Q: The target is a cupin from an unclassified Treponema, possibly a single domain of the protein.

Target sequence: MEGLKGTAFAGEGLLWAYDNKSWCIGIKNFKPANSIESLDCLEVHRATDEIFVHIQGDCCLLMRDKEGSFHGAMMECGSLYKVPLGVWHTTVTKPGAKMVIAEKSGTDMTNSEIMRLDAKEQAAAKAAVKAAGF

Starting minibinder: QLARYDLREDMAVMQEYFNQGKASYKETGIFALPPSFKADLAEQGKSPEYIEAMKREIRAAAKKLGIKDKDLKGFR

Predicted complex (target, then binder):
């Protein structure tokens, strides 16, 4: 039965496991670029909300408000988090982390942006991640 | 393609090349990768597969904006 077979992903990073050309679902595992040590940028999507569902491991959702302050929250297993369209964010993880993500199909560099963080901003971002309990 | 590149550093690098190409296109009518694209990424330790995947993503984004194949440079 087609619908009874699951898709598993044990590799590093992101697998887009489903895409119907309107919305897509990914399985996101740890990769070194998502470590706290590597935290140097945020991303924003201008055409979609992004949904995160926490599955396992240590995952911190980090957002930056329009005043420039960083806010972090440790994700909890089975909880769903929504990053609204236009909100600067990233996820910070440890080895073993896994989450499911969802967003509109066709989300890419034409409708998304990256914010590079300078040394002060990186320190503030990392402090907010640690203050969340990472 | 089951896995996509979803590294924060990779997204930032792709965005930078994409923005450079857009600026080139606006100024000259040609969306170009720099001649050093492959060599610079190889020097950073990126595999040939990774470099080609990044090139494909940037090309696809340029074409999504309506830039024609004849106006692309550095994507072969």
């Amino acid at each position: 039965m087609e619908g009874l077979k699951g898709t598993a992903f044990a590799g590093e990073g992101l697998l887009w496991a489903y895409d119907n050309k309107s919305w897509c679902i990914g399985i996101k595992n740890f990769k070194p670029a998502n470590s706290i040590e590597s935290l140097d940028c945020l991303e924003v999507h201008r055409a979609t909300d992004e949904i995160f569902v926490h599955i396992q491991g240590d995952c911190c959702l980090l957002m930056r408000d329009k005043e420039g302050s960083f806010h972090g929250a440790m994700m909890e297993c089975g909880s769903l988090y929504k990053v609204p369209l236009g909100v600067w964010h990233t996820t910070v993880t440890k080895p073993g982390a896994k989450m499911v993500i969802a967003e509109k199909s066709g989300t890419d560099m034409t409708n998304s942006e990256i914010m590079r963080l300078d040394a002060k901003e990186q320190a503030a971002a990392k402090a907010a991640v640690k203050a969340a309990g990472f | 393609q089951l896995a996509r590149y979803d590294l924060r550093e990779d997204m930032a690098v792709m965005q930078e090349y994409f923005n450079q190409g857009k600026a080139s296109y606006k100024e000259t009518g040609i969306f170009a990768l720099p001649p050093s694209f492959k060599a610079d990424l190889a020097e950073q330790g990126k595999s040939p597969e990774y470099i080609e995947a990044m090139k494909r993503e940037i090309r696809a984004a340029a074409k999504k904006l309506g830039i024609k194949d004849k106006d692309l440079k550095g994507f072969r």

A: All structures and binding changes here come from computer predictions, not measurements.

Q: The first round is R4M/F18M/K64R. Binder Arg4 grazes target Leu14 and Trp16, Phe18 packs against target Met109 and Thr110, and Lys64 bonds to target Asp108 and the Gly106 backbone. What happens?

A: The variant is predicted to bind far worse and has no reliable pose, so blame cannot be assigned. The starting design remains the reference.

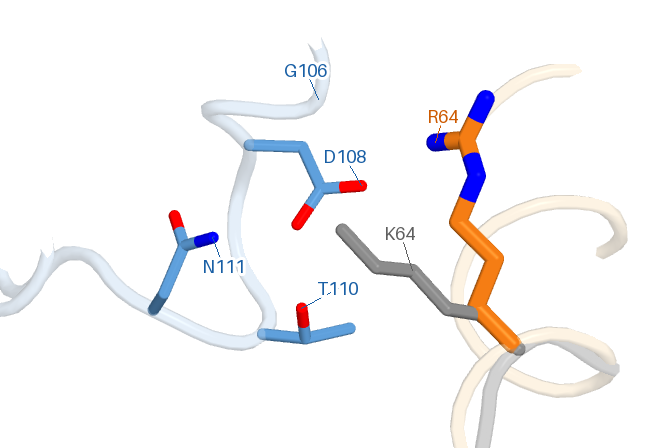
K64R, overlaid on the earlier pose near target Gly106, Asp108 and Thr110, with the old side chain gray, the new one orange and target residues blue. These views use one predicted model apiece and draw its polar contacts as dashes; a bond that most other predictions lack is treated as absent in the text.

Q: What about E9Q/Q15Y/E16P in helix 1? Glu9 has no steady partner, Gln15 touches target Met109 and Ile114, and Glu16 forms a salt bridge with target Arg116.

A: Predicted binding is better, making this the reference. Gln9 meets target Leu14 and Lys31, and Tyr15 lies against target Glu113 and Ile114. Pro16 only brushes target Arg116, which now hydrogen-bonds to the binder's Ala12 backbone. The added packing may outweigh the lost salt bridge.

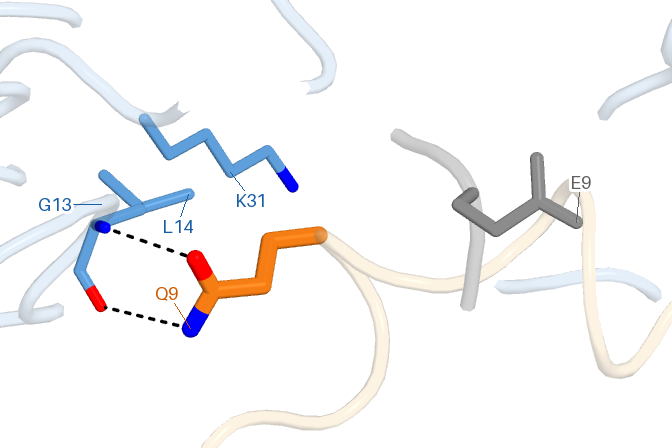
E9Q beside target Gly13, Leu14 and Lys31.

Q: And D6N? Asp6, in the binder's opening loop, hydrogen-bonds to target Trp16.

A: Predicted binding is about the same, and the reference stays. Asn6 merely skims target Glu12, Gly13 and Leu14, so that bond seems dispensable.

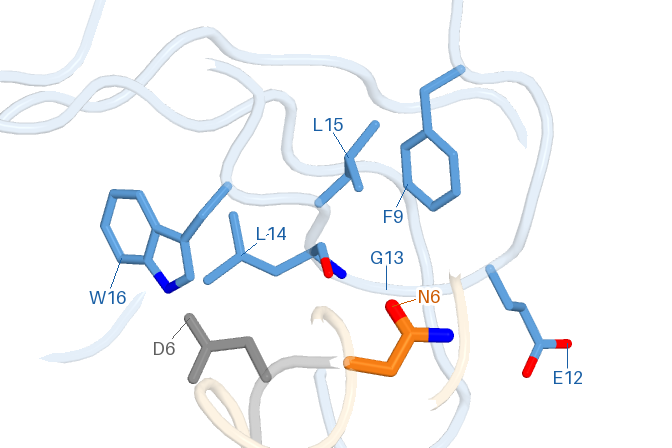
D6N near target Glu12, Leu14 and Trp16.

Q: How does M11W fare? Met11 sits against target Asp108, Met109, Ser112 and Ile114.

A: It is predicted to bind worse. Trp11 also reaches target His45, but binder Phe18 loses target Thr110 and binder Ile58 loses target Met109. The bulky ring may push these neighbors away.

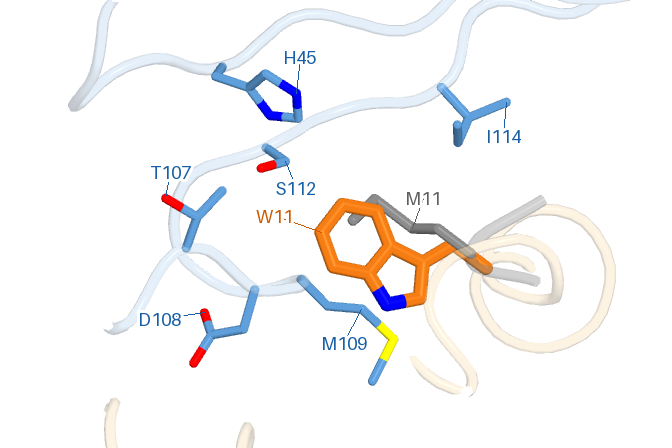
M11W among target His45, Met109, Ser112 and Ile114.

Q: Next is D6Y/K64S. Asp6 bonds to target Trp16, while Lys64, in helix 3, engages target Gly106, Asp108 and Thr110.

A: The pair is predicted to bind worse. Tyr6 and Ser64 hardly reach the target, and binder Ala61 leaves target Met109. Since losing the Trp16 bond was tolerated earlier, I suspect the missing lysine salt bridge, though tyrosine could also hurt.

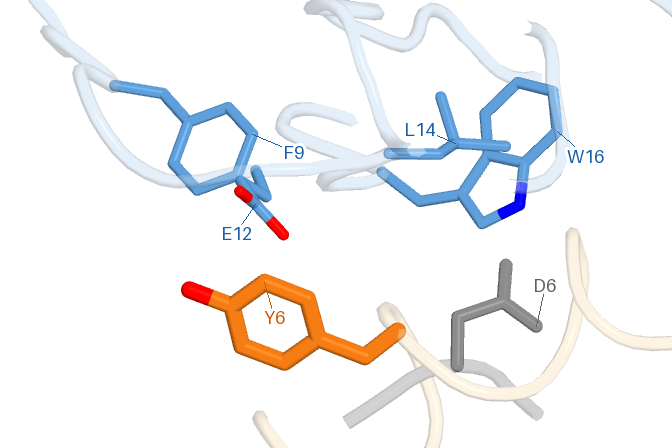
D6Y near target Leu14 and Trp16.

Q: What of A3M/K64Y? Loop residue Ala3 rests on target Leu15, and Lys64 has those same partners.

A: Binding is predicted to be far worse, with no trustworthy pose. Tyrosine cannot replace lysine's charge pairing with target Asp108, but Met3 may share the blame.

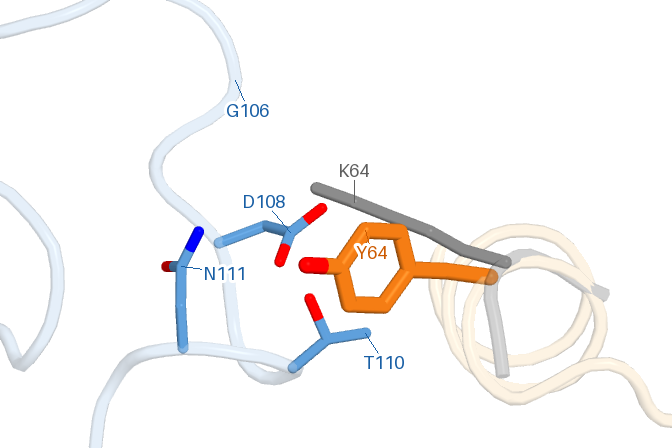
K64Y, overlaid on the earlier pose near target Asp108 and Thr110.

Q: And R8N? Arg8, in helix 1, touches target Trp16 and Asp108 and pairs with target Glu103.

A: The prediction hardly moves, so the reference stands. Asn8 only grazes target Lys28 and Glu43, and binder Ile58 slips off target Met109. The contacts don't explain why these losses cost so little.

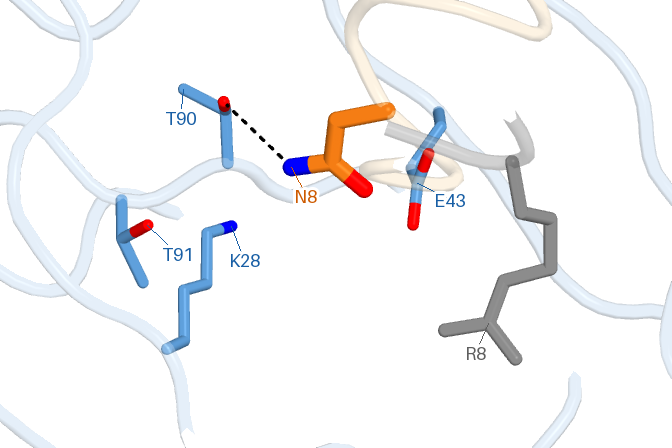
R8N near target Lys28 and Glu43.

Q: What does E57L do? Glu57, in helix 3, just brushes target Met109.

A: Predicted binding is essentially unchanged, and the mutation is dropped. Leu57 is equally peripheral, probably too distant for its hydrophobicity to help.

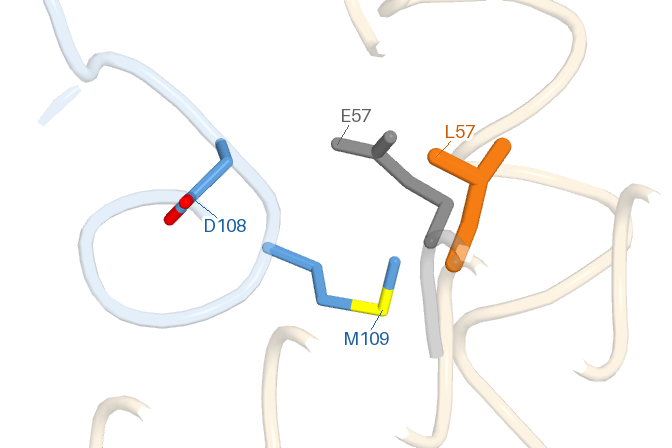
E57L near target Asp108 and Met109.

Q: How about Q9D? Gln9 packs against target Leu14 and Lys31.

A: This one is predicted to bind better and becomes the reference. Asp9 forms a salt bridge with target Lys31, so charge pairing is the likely gain.

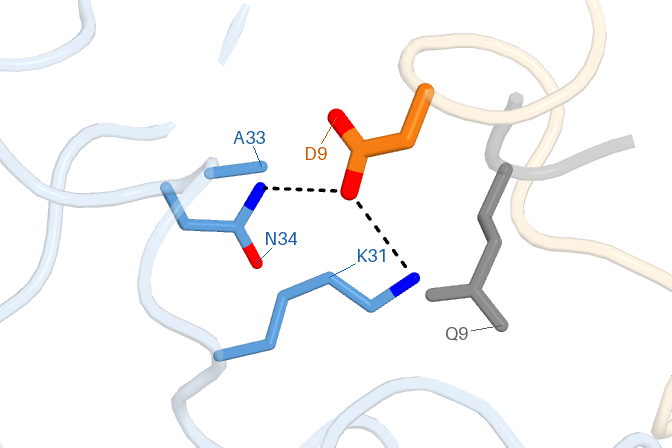
Q9D beside target Lys31, Ala33 and Asn34.

Q: And R4F, where loop residue Arg4 has only a glancing contact with target Leu14?

A: The prediction is for worse binding, although the binder's Asp9 backbone gains a hydrogen bond to target Lys31. Phe4 finds no steady partner, and the contacts offer no clear cause.

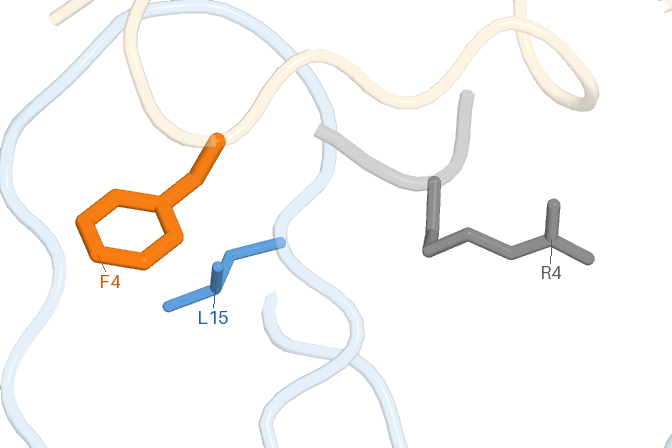
R4F near target Leu15.

Q: What happens with D9K, given that Asp9 pairs with target Lys31?

A: It is predicted to bind worse. Lys9 still touches target Lys31, but the salt bridge is gone, and the like charges presumably repel.

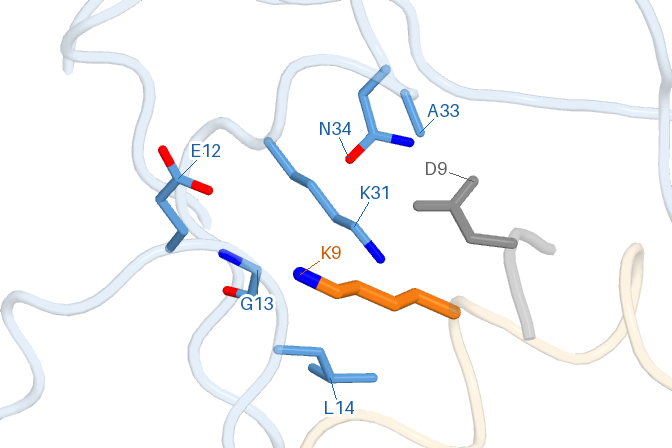
D9K near target Leu14 and Lys31.

Q: Then comes D9E/Y15Q. Asp9 pairs with target Lys31, and Tyr15 covers target Glu113 and Ile114.

A: Together they are predicted to bind worse. Glu9 keeps the salt bridge and adds target Ala33, while Gln15 bonds to the target's Ile114 backbone but loses Glu113. Either the missing ring or the longer acid could be responsible.

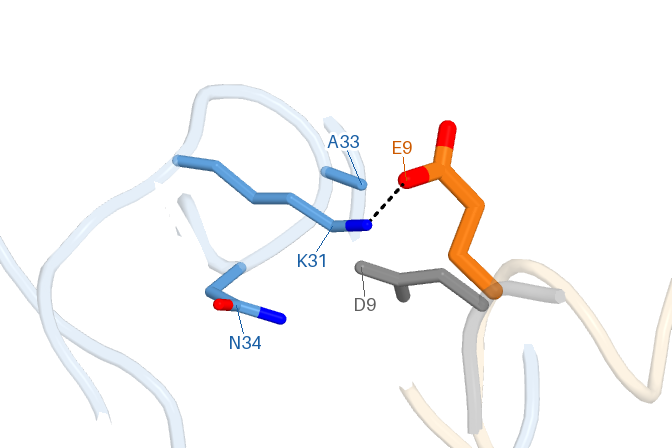
D9E beside target Lys31 and Ala33.

Q: What about D6N/A61N? Asp6 now rests on target Leu14, and Ala61, in helix 3, on target Met109.

A: This variant is predicted to bind far better and takes over as the reference. Asn6 hydrogen-bonds to the target's Leu14 backbone. Asn61 packs along target Asp108 to Thr110, bonding to the backbone of Met109 and Thr110, and binder Tyr15 gains target Met109. Small amides suit exposed backbone. D6N alone was neutral on an earlier reference, which points toward Asn61 without isolating it.

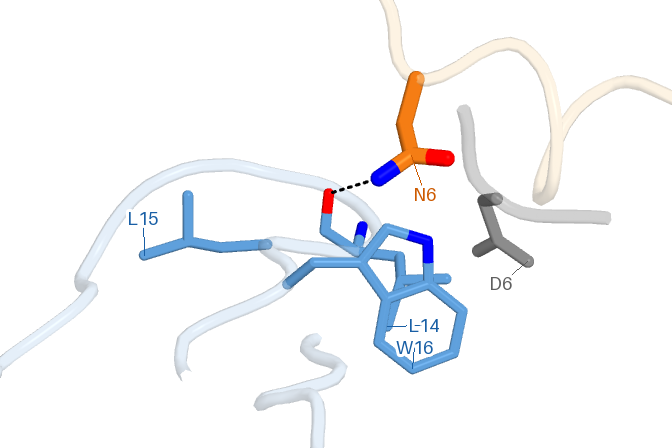
D6N near target Leu14, Leu15 and Trp16.

Q: And M11V/M14K/I58V? Met11 contacts target Asp108, Met109 and Ser112. Binder Met14 also packs against target Met109, which Ile58 only brushes.

A: Predicted binding is far worse, and no dependable pose emerges. Shrinking two side chains and charging another plausibly spoils the hydrophobic cradle around target Met109.

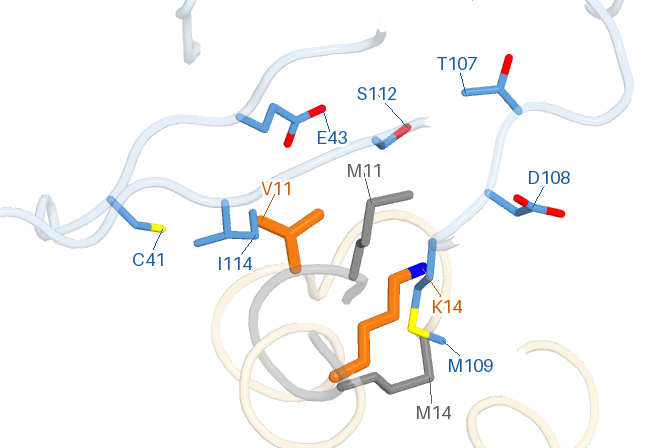
M11V and M14K near target Asp108, Met109 and Ser112.

Q: How does D9Y/Y15T do? Asp9 now pairs with target Lys28 and Lys31, and Tyr15 spans target Met109, Glu113 and Ile114.

A: It is predicted to bind far worse. Tyr9 touches target Gly13 and Lys31 without salt bridges, Thr15 keeps only target Ile114, and binder Asn61 loses its bond to target Thr110. Lost charge and lost packing may both count.

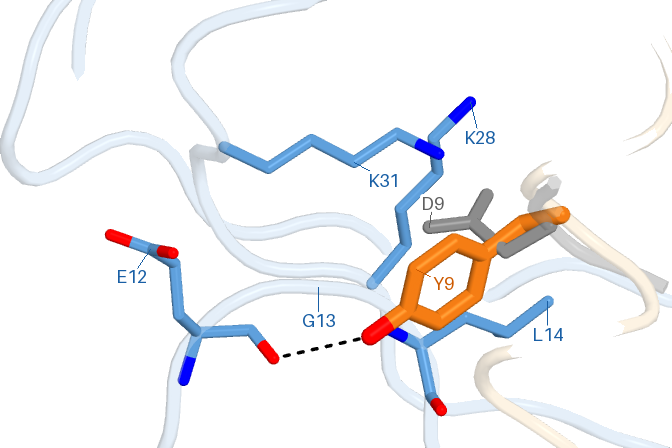
D9Y near target Gly13, Lys28 and Lys31.

Q: What of R4N/K46Y, both in loops? Arg4 skims target Leu15, and Lys46 has no steady target contact.

A: Better binding is predicted, so this is the new reference. Asn4 settles against target Phe9, while Tyr46 makes no lasting contact. The Phe9 packing may help, but an indirect effect of Tyr46 is possible.

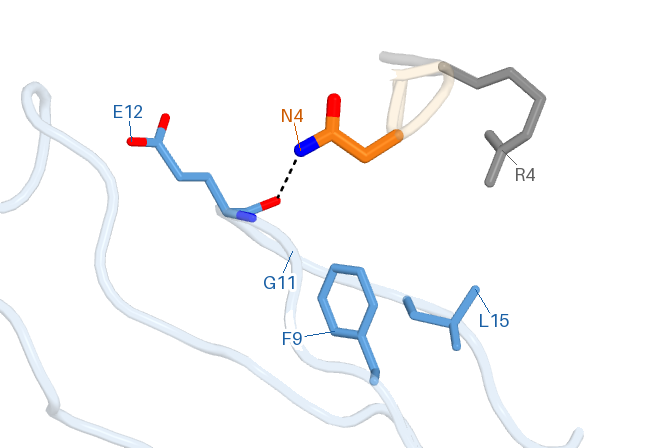
R4N near target Phe9 and Leu15.

Q: And A12P? Ala12, in helix 1, packs against target Ile114.

A: The mutation is predicted to bind worse. Pro12 keeps target Ile114, adds Cys41 and bonds through its backbone to target Arg116. Proline may strain the helix enough to outweigh those contacts.

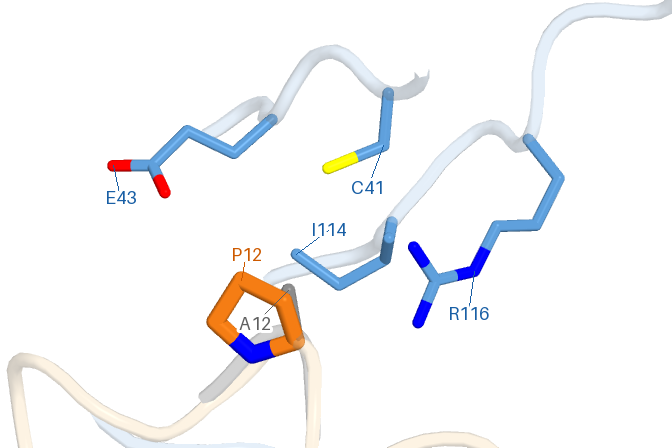
A12P among target Cys41, Ile114 and Arg116.

Q: Which design is best overall, and what does this target want?

A: The best carries R4N/D6N/E9D/Q15Y/E16P/K46Y/A61N. It has a confidently modelled interface and is predicted to bind far better than the start.

Final sequence: QLANYNLRDDMAVMYPYFNQGKASYKETGIFALPPSFKADLAEQGYSPEYIEAMKREIRANAKKLGIKDKDLKGFR

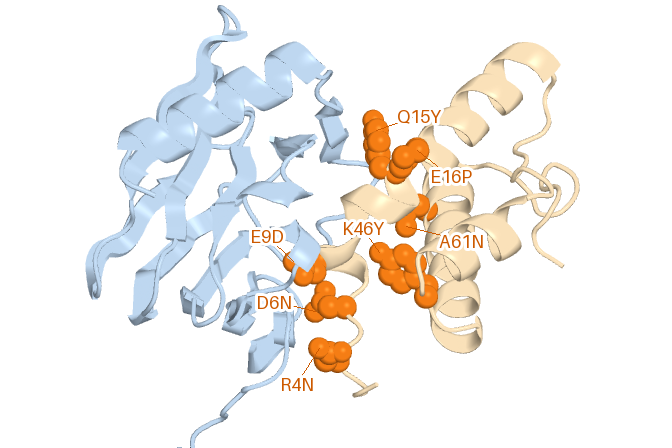
The final complex, with the target pale blue, the binder pale orange and side chains that differ from the start as orange spheres.

The predictions favor hydrophobic packing around target Met109, Thr110 and Ile114, supplied by binder Met11, Ala12, Met14, Tyr15, Phe18 and Leu65. They favor complementary charges nearby: binder Asp9 facing target Lys28 and Lys31, with Asp10 also reaching Lys31, and binder Lys64 facing target Asp108. Binder Arg8 pairs with target Glu43, Glu50 and Glu103, though it was replaceable earlier. Asparagines at binder positions 6 and 61 bond to target backbone, and one at 4 meets target Phe9.

The predictions argue against lysine at binder position 9, tryptophan at 11, proline at 12 and phenylalanine at 4. Replacing Lys64, shrinking Tyr15 and disturbing the residues around target Met109 also look unfavorable, though those changes appear only in combinations.